Side-chain replacements in a minibinder against a DUF402 protein

The target is a DUF402 domain-containing protein from Micromonosporaceae. Its site offers two strand edges, a hydrophobic surface between them, an acidic patch and flanking helices.

Target sequence: MVLLAAGRPWVAWWVGDPADRRLEIDVCLPPEITEAGWRYIDLELDPVLHERDSRVEIEDWDEYEQSCRNGWMSADEAKLAQSTAEDRAGALRRRDEPWQERGWQMLSQQT

Starting 64-residue minibinder: KADRNGLIVPVLLFDPDTLAVEPLKAYNVRVTIRRVKRPARDGEDEDDPRRDNWRRVELTLVPQ

The binder strand around Leu12 pairs with target Val2 and Leu4, while binder Arg55 to Leu61 run along target Asp42 to Ala36. Binder Lys1 and Arg4 reach the acidic patch. All structures and outcomes here come from computation, and none has been measured at the bench. Each variant makes replacements in the working design, the best binder so far.

1. Leu24 to Val with Glu58 to Asp comes out level with the starting design in the prediction. Position 24 has no lasting contact in either form, and both acids at 58 only graze target Trp38 and Arg39.

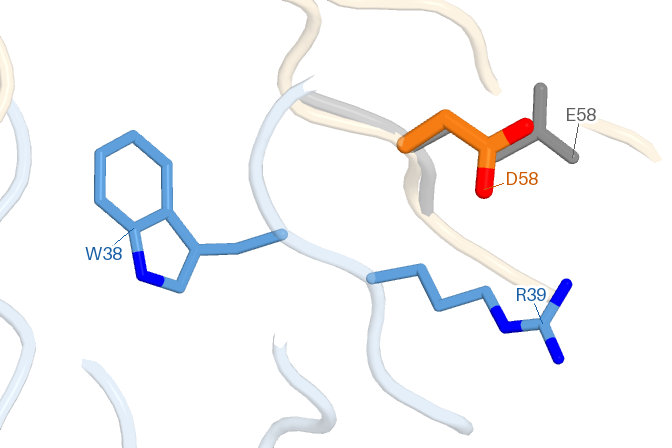
Glu58 to Asp beside target Trp38 and Arg39, with the old side chain gray, the new one orange and target residues blue. Dashes in these pictures mark polar contacts in a single prediction; the description keeps to bonds found in a majority of the models.

2. Val9 to Trp, Val21 to Leu and Arg41 to Gln leave the score about the same. The indole adds target Met1 and Val2 to its Trp13 contact, and Leu21 reaches target Pro98. Gln41, however, gives up the salt bridge to target Glu77 and the hydrogen bond to Gly71, so gains and losses may cancel.

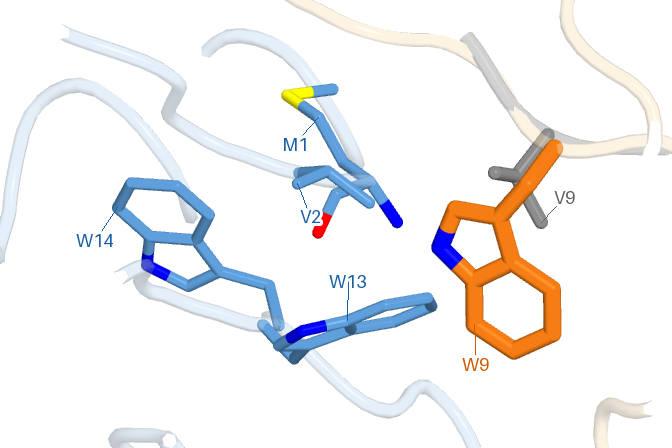
Val9 to Trp, with target Met1, Val2, Trp13 and Trp14.

3. Asp17 to Trp and Arg55 to Lys make no real difference to the prediction. Trp17 finds no steady partner. Lys55 keeps the backbone pairing with target Asp42 but loses the salt bridges to Asp42 and Glu44, suggesting that these add little.

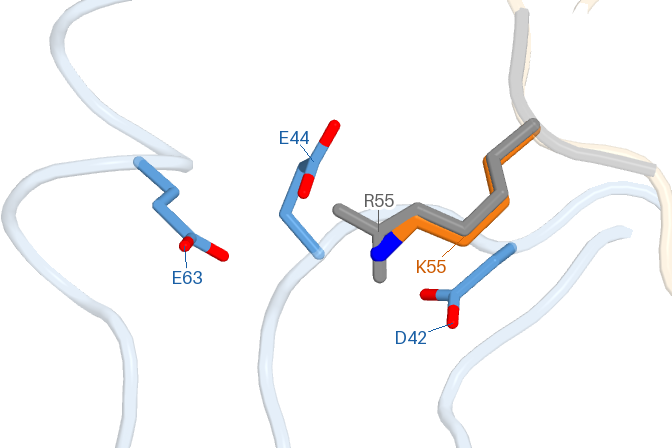
Arg55 to Lys, with target Asp42, Glu44 and Glu63.

4. Ile33 to Thr, Asn53 to Pro and Arg56 to Leu tie with the working design. Position 33 stays off the interface, and Pro53 still rests on target Trp72. Leu56 retains packing against target Arg39 and Ile41 while removing a like-charge pairing with Arg39, but binder Lys1 and Arg55 lose some contacts.

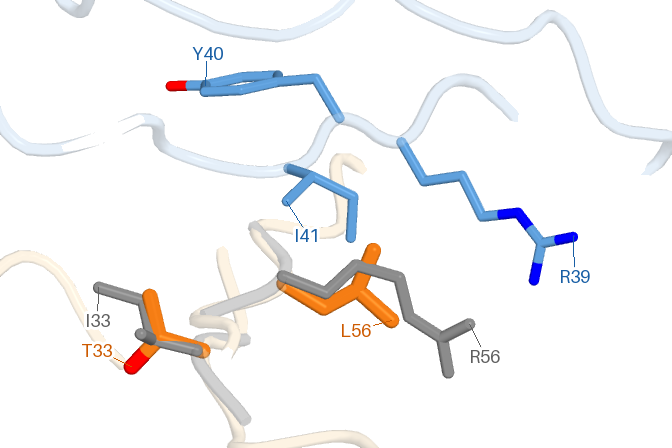
Arg56 to Leu and Ile33 to Thr, with target Arg39, Tyr40 and Ile41.

5. With Val29 to Ala, Arg38 to His and Arg56 to Ala, the score holds steady. Ala29 no longer reaches target Trp38, and position 38 of the binder remains peripheral. Ala56 removes the charge beside target Arg39 but also most of the packing there, possibly an even trade.

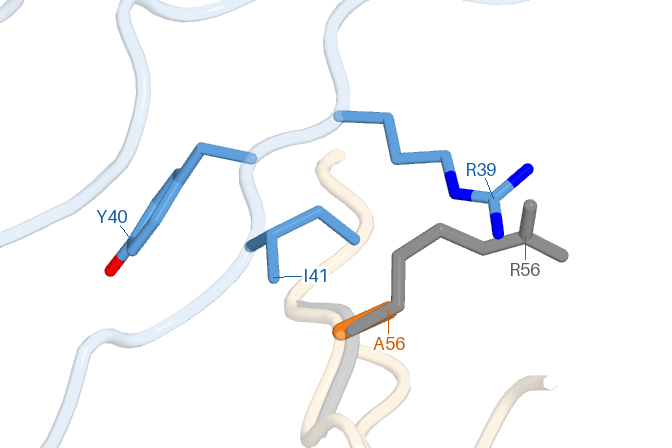
Arg56 to Ala, with target Arg39, Tyr40 and Ile41.

6. Lys1 to Arg, Glu58 to Leu and Leu59 to Ile come out even. Arg1 preserves the salt bridges to target Asp26, Asp42 and Asp46, and Leu58 lies against target Arg39 and Ile41. Ile59 leaves its hydrophobic cluster and pairs with target Tyr40 instead of Trp38, which suggests a shifted strand register.

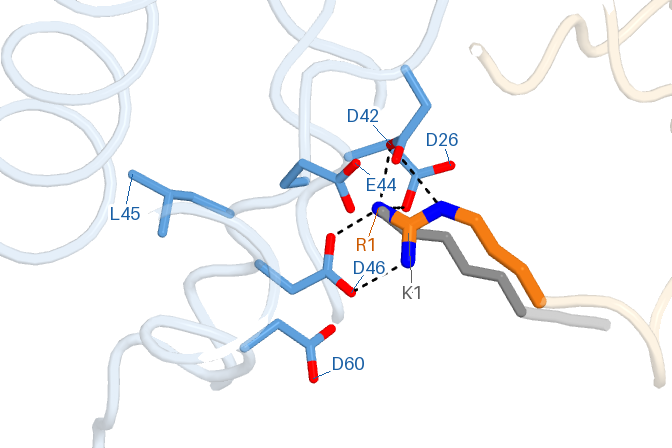
Lys1 to Arg, with target Asp26, Asp42, Glu44 and Asp46.

7. Pro49 to Asp, Asn53 to Pro and Arg56 to Leu are together neither superior nor inferior by the score. Position 49 stays clear of the target, and Pro53 keeps the contact with target Trp72. Leu56 again covers target Arg39 and Ile41 without the like charge, yet no net benefit appears.

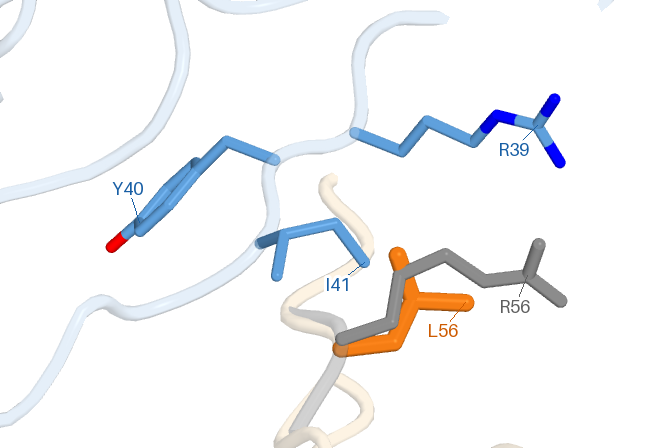
Arg56 to Leu, with target Arg39, Tyr40 and Ile41.

8. Leu12 to Met with Phe14 to Ile leaves the prediction essentially unchanged. Both keep their backbone pairing and packing, with Met12 adding target Trp14 and Ile14 adding target Ala5. These positions seem to tolerate other sizeable hydrophobic side chains.

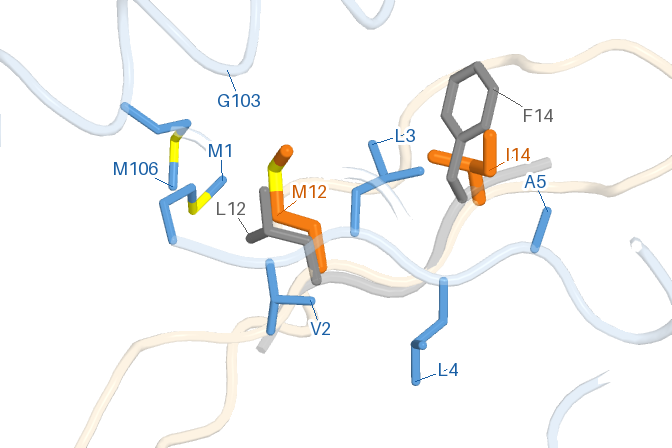
Leu12 to Met and Phe14 to Ile, with target Met1 through Ala5 and Met106.

9. Arg41 to Leu and Asn53 to Phe also score level. Leucine cannot make the arginine's polar links to target Gly71 and Glu77, and Phe53 meets target Trp72 as asparagine did. Those links appear dispensable, unless the new ring compensates.

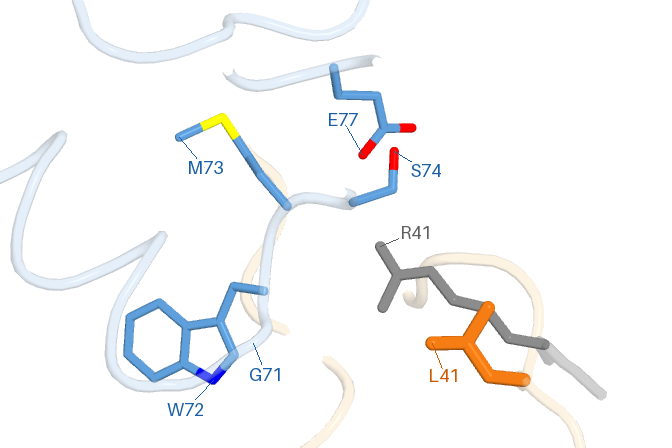
Arg41 to Leu, with target Gly71, Trp72, Ser74 and Glu77.

10. Leu19 to Gly with Arg56 to Leu comes out ahead in the prediction, and both enter the working design. Leu56 sits against target Arg39, Tyr40 and Ile41 without charge repulsion. Gly19 only brushes target Pro98, where leucine had no steady contact, while binder Leu12 gains target Trp14 and Arg102. Leu56 brought no gain in variants 4 and 7, so either Gly19 contributes or the companion replacements there masked a benefit.

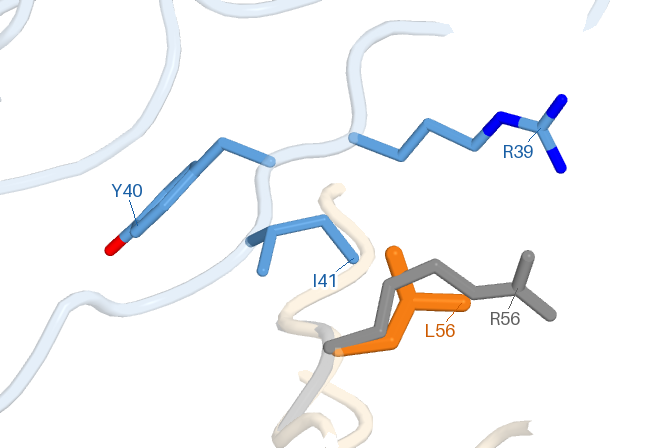
Arg56 to Leu, with target Arg39, Tyr40 and Ile41.

11. Phe14 to Tyr and Asp17 to Glu match the new working design by the score. Tyr14 keeps the ring's contacts and adds target Trp10, while Glu17 only skims target Arg8, forming no steady salt bridge.

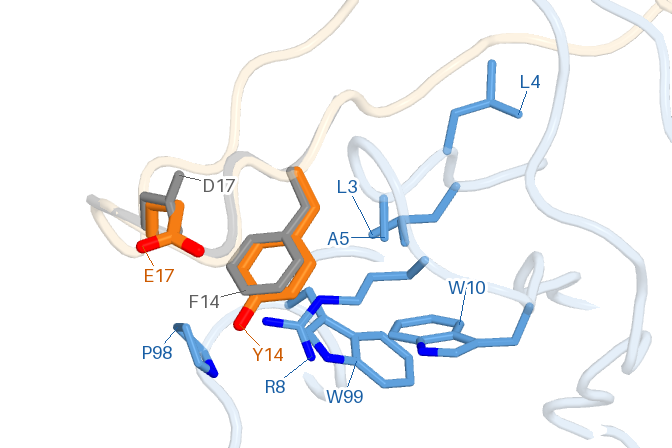
Phe14 to Tyr and Asp17 to Glu, with target Leu3, Arg8, Trp10 and Trp99.

12. Leu13 to Gly with Leu56 to Glu is inferior by the score. Glycine gives up the packing on target Leu4 and Trp38 and may loosen the strand. Glu56 loses target Tyr40 and forms no salt bridge with Arg39. Either replacement could be responsible.

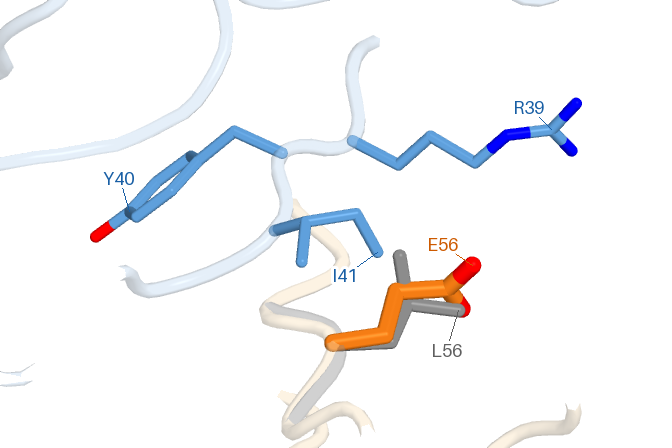
Leu56 to Glu, with target Arg39, Tyr40 and Ile41.

13. Gly19 to His, Leu59 to Phe and Leu61 to Gln come out behind in the prediction. His19 remains marginal. Phe59 adds target Tyr40 but may crowd its cluster, while Gln61 keeps its backbone bond and loses the packing on target Ala36, Gly37 and Trp38. That lost hydrophobic cover is a plausible cause, though it is not isolated.

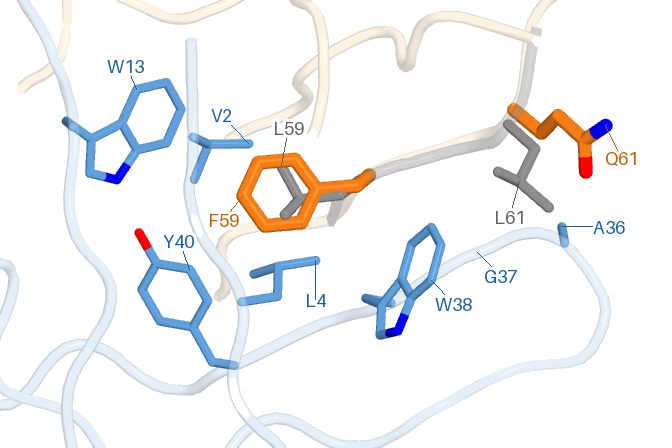
Leu59 to Phe and Leu61 to Gln, with target Trp13, Ala36, Trp38 and Tyr40.

14. The variant with Leu12 to Arg, Leu13 to Met and Arg41 to Gln falls behind by the score. Arg12 trades target Trp14 and Arg102 for Met106, bringing a charge to a largely hydrophobic spot. Met13 keeps leucine's partners, and Gln41 loses its contacts, as was tolerated in variant 2. Arg12 is therefore the likeliest culprit.

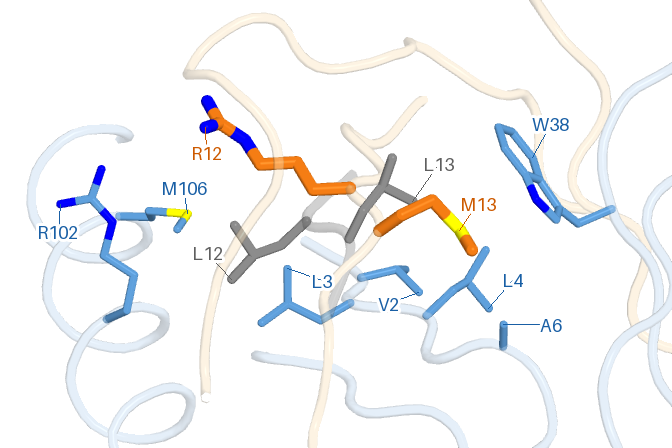
Leu12 to Arg and Leu13 to Met, with target Leu3, Leu4, Trp38, Arg102 and Met106.

15. Arg4 to Glu, Leu12 to Ser and Phe14 to Leu come out far behind in the prediction. Reversing the charge at 4 removes salt bridges to target Glu24 and Asp26 and packing on Trp13. Ser12 loses target Leu3, Trp14 and Arg102, and Leu14 loses target Pro98 and the backbone bond to Ala6. Binder Lys1 also rearranges, so the large drop probably reflects damage to both charged and hydrophobic contacts.

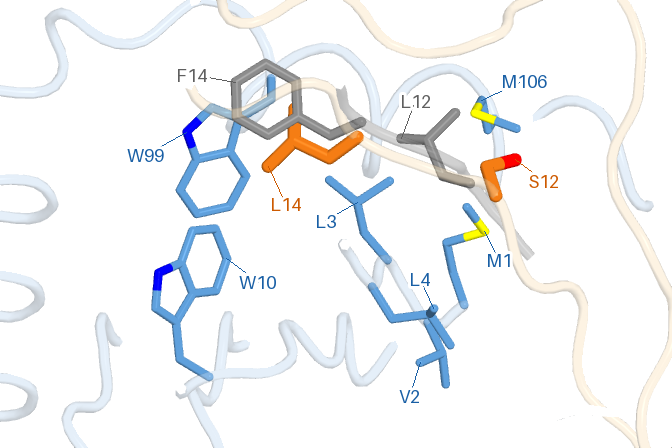
Phe14 to Leu and Leu12 to Ser, with target Leu3, Trp10, Trp99 and Met106.

16. Lys1 to Arg with Asn53 to Leu scores about the same as the working design. Arg1 adds a salt bridge to target Asp60 and a hydrogen bond to the Glu44 backbone, and Leu53 stays on target Trp72. Lysine may already supply what the acidic patch needs.

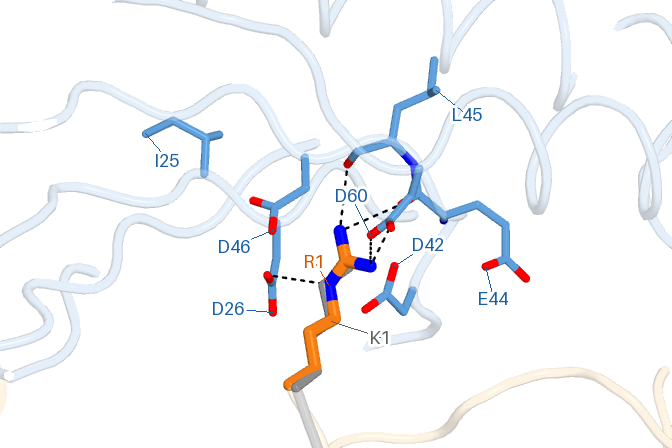
Lys1 to Arg, with target Asp26, Asp42, Glu44, Asp46 and Asp60.

17. Phe14 to Tyr, Asp17 to Glu and Trp54 to Arg prove superior by the score, and all three are kept. Arg54 gives up target Leu29 and the hydrogen bond to Trp72, but still lies on Ile41 and gains a salt bridge to Glu77. The other two replacements were neutral in variant 11, which points to Arg54, at least in their company. Its long chain and charged tip probably suit this border between hydrophobic and acidic surface.

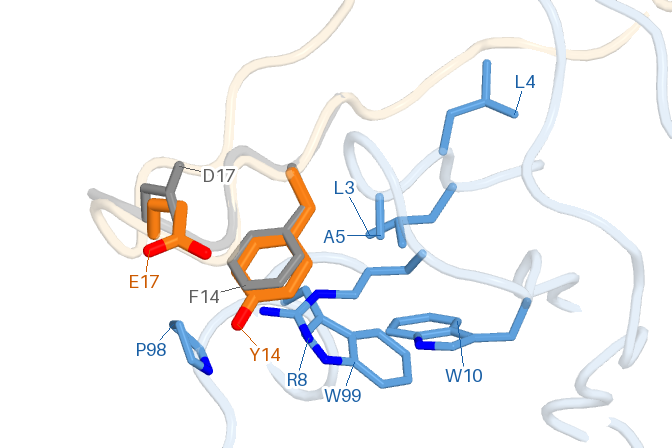
Phe14 to Tyr and Asp17 to Glu, with target Leu3, Arg8, Trp10 and Trp99.

The best design is variant 17, which differs from the start by Tyr14, Glu17, Gly19, Arg54 and Leu56. It comes out far ahead of the starting design in the prediction, with a confidently modelled interface.

Final sequence: KADRNGLIVPVLLYDPETGAVEPLKAYNVRVTIRRVKRPARDGEDEDDPRRDNRRLVELTLVPQ

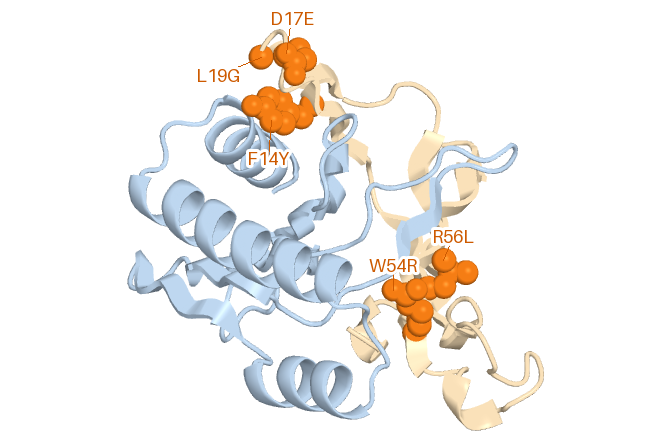
The final complex, with the target pale blue, the binder pale orange and side chains that differ from the start as orange spheres.

The predictions favor a binder that pairs with both target strand edges and covers the hydrophobic surface beside them. On one binder strand, that means leucine or methionine at 12, leucine at 13 and an aromatic or bulky hydrophobic residue at 14. On the other, it means leucines at 59 and 61 near target Trp38, with leucine at 56 beside target Arg39 favored in combination with binder Gly19. Positive charge suits binder positions 1 and 4, facing the acidic patch, and 54, facing target Glu77.

The combinations to avoid include those with a charged or small polar residue at binder position 12, glycine at 13, a polar residue at 61, or an acid at 4 or 56, although none of these was tested alone. Added contacts do not by themselves ensure a better prediction, and peripheral binder positions such as 33 and 49 appear to offer little.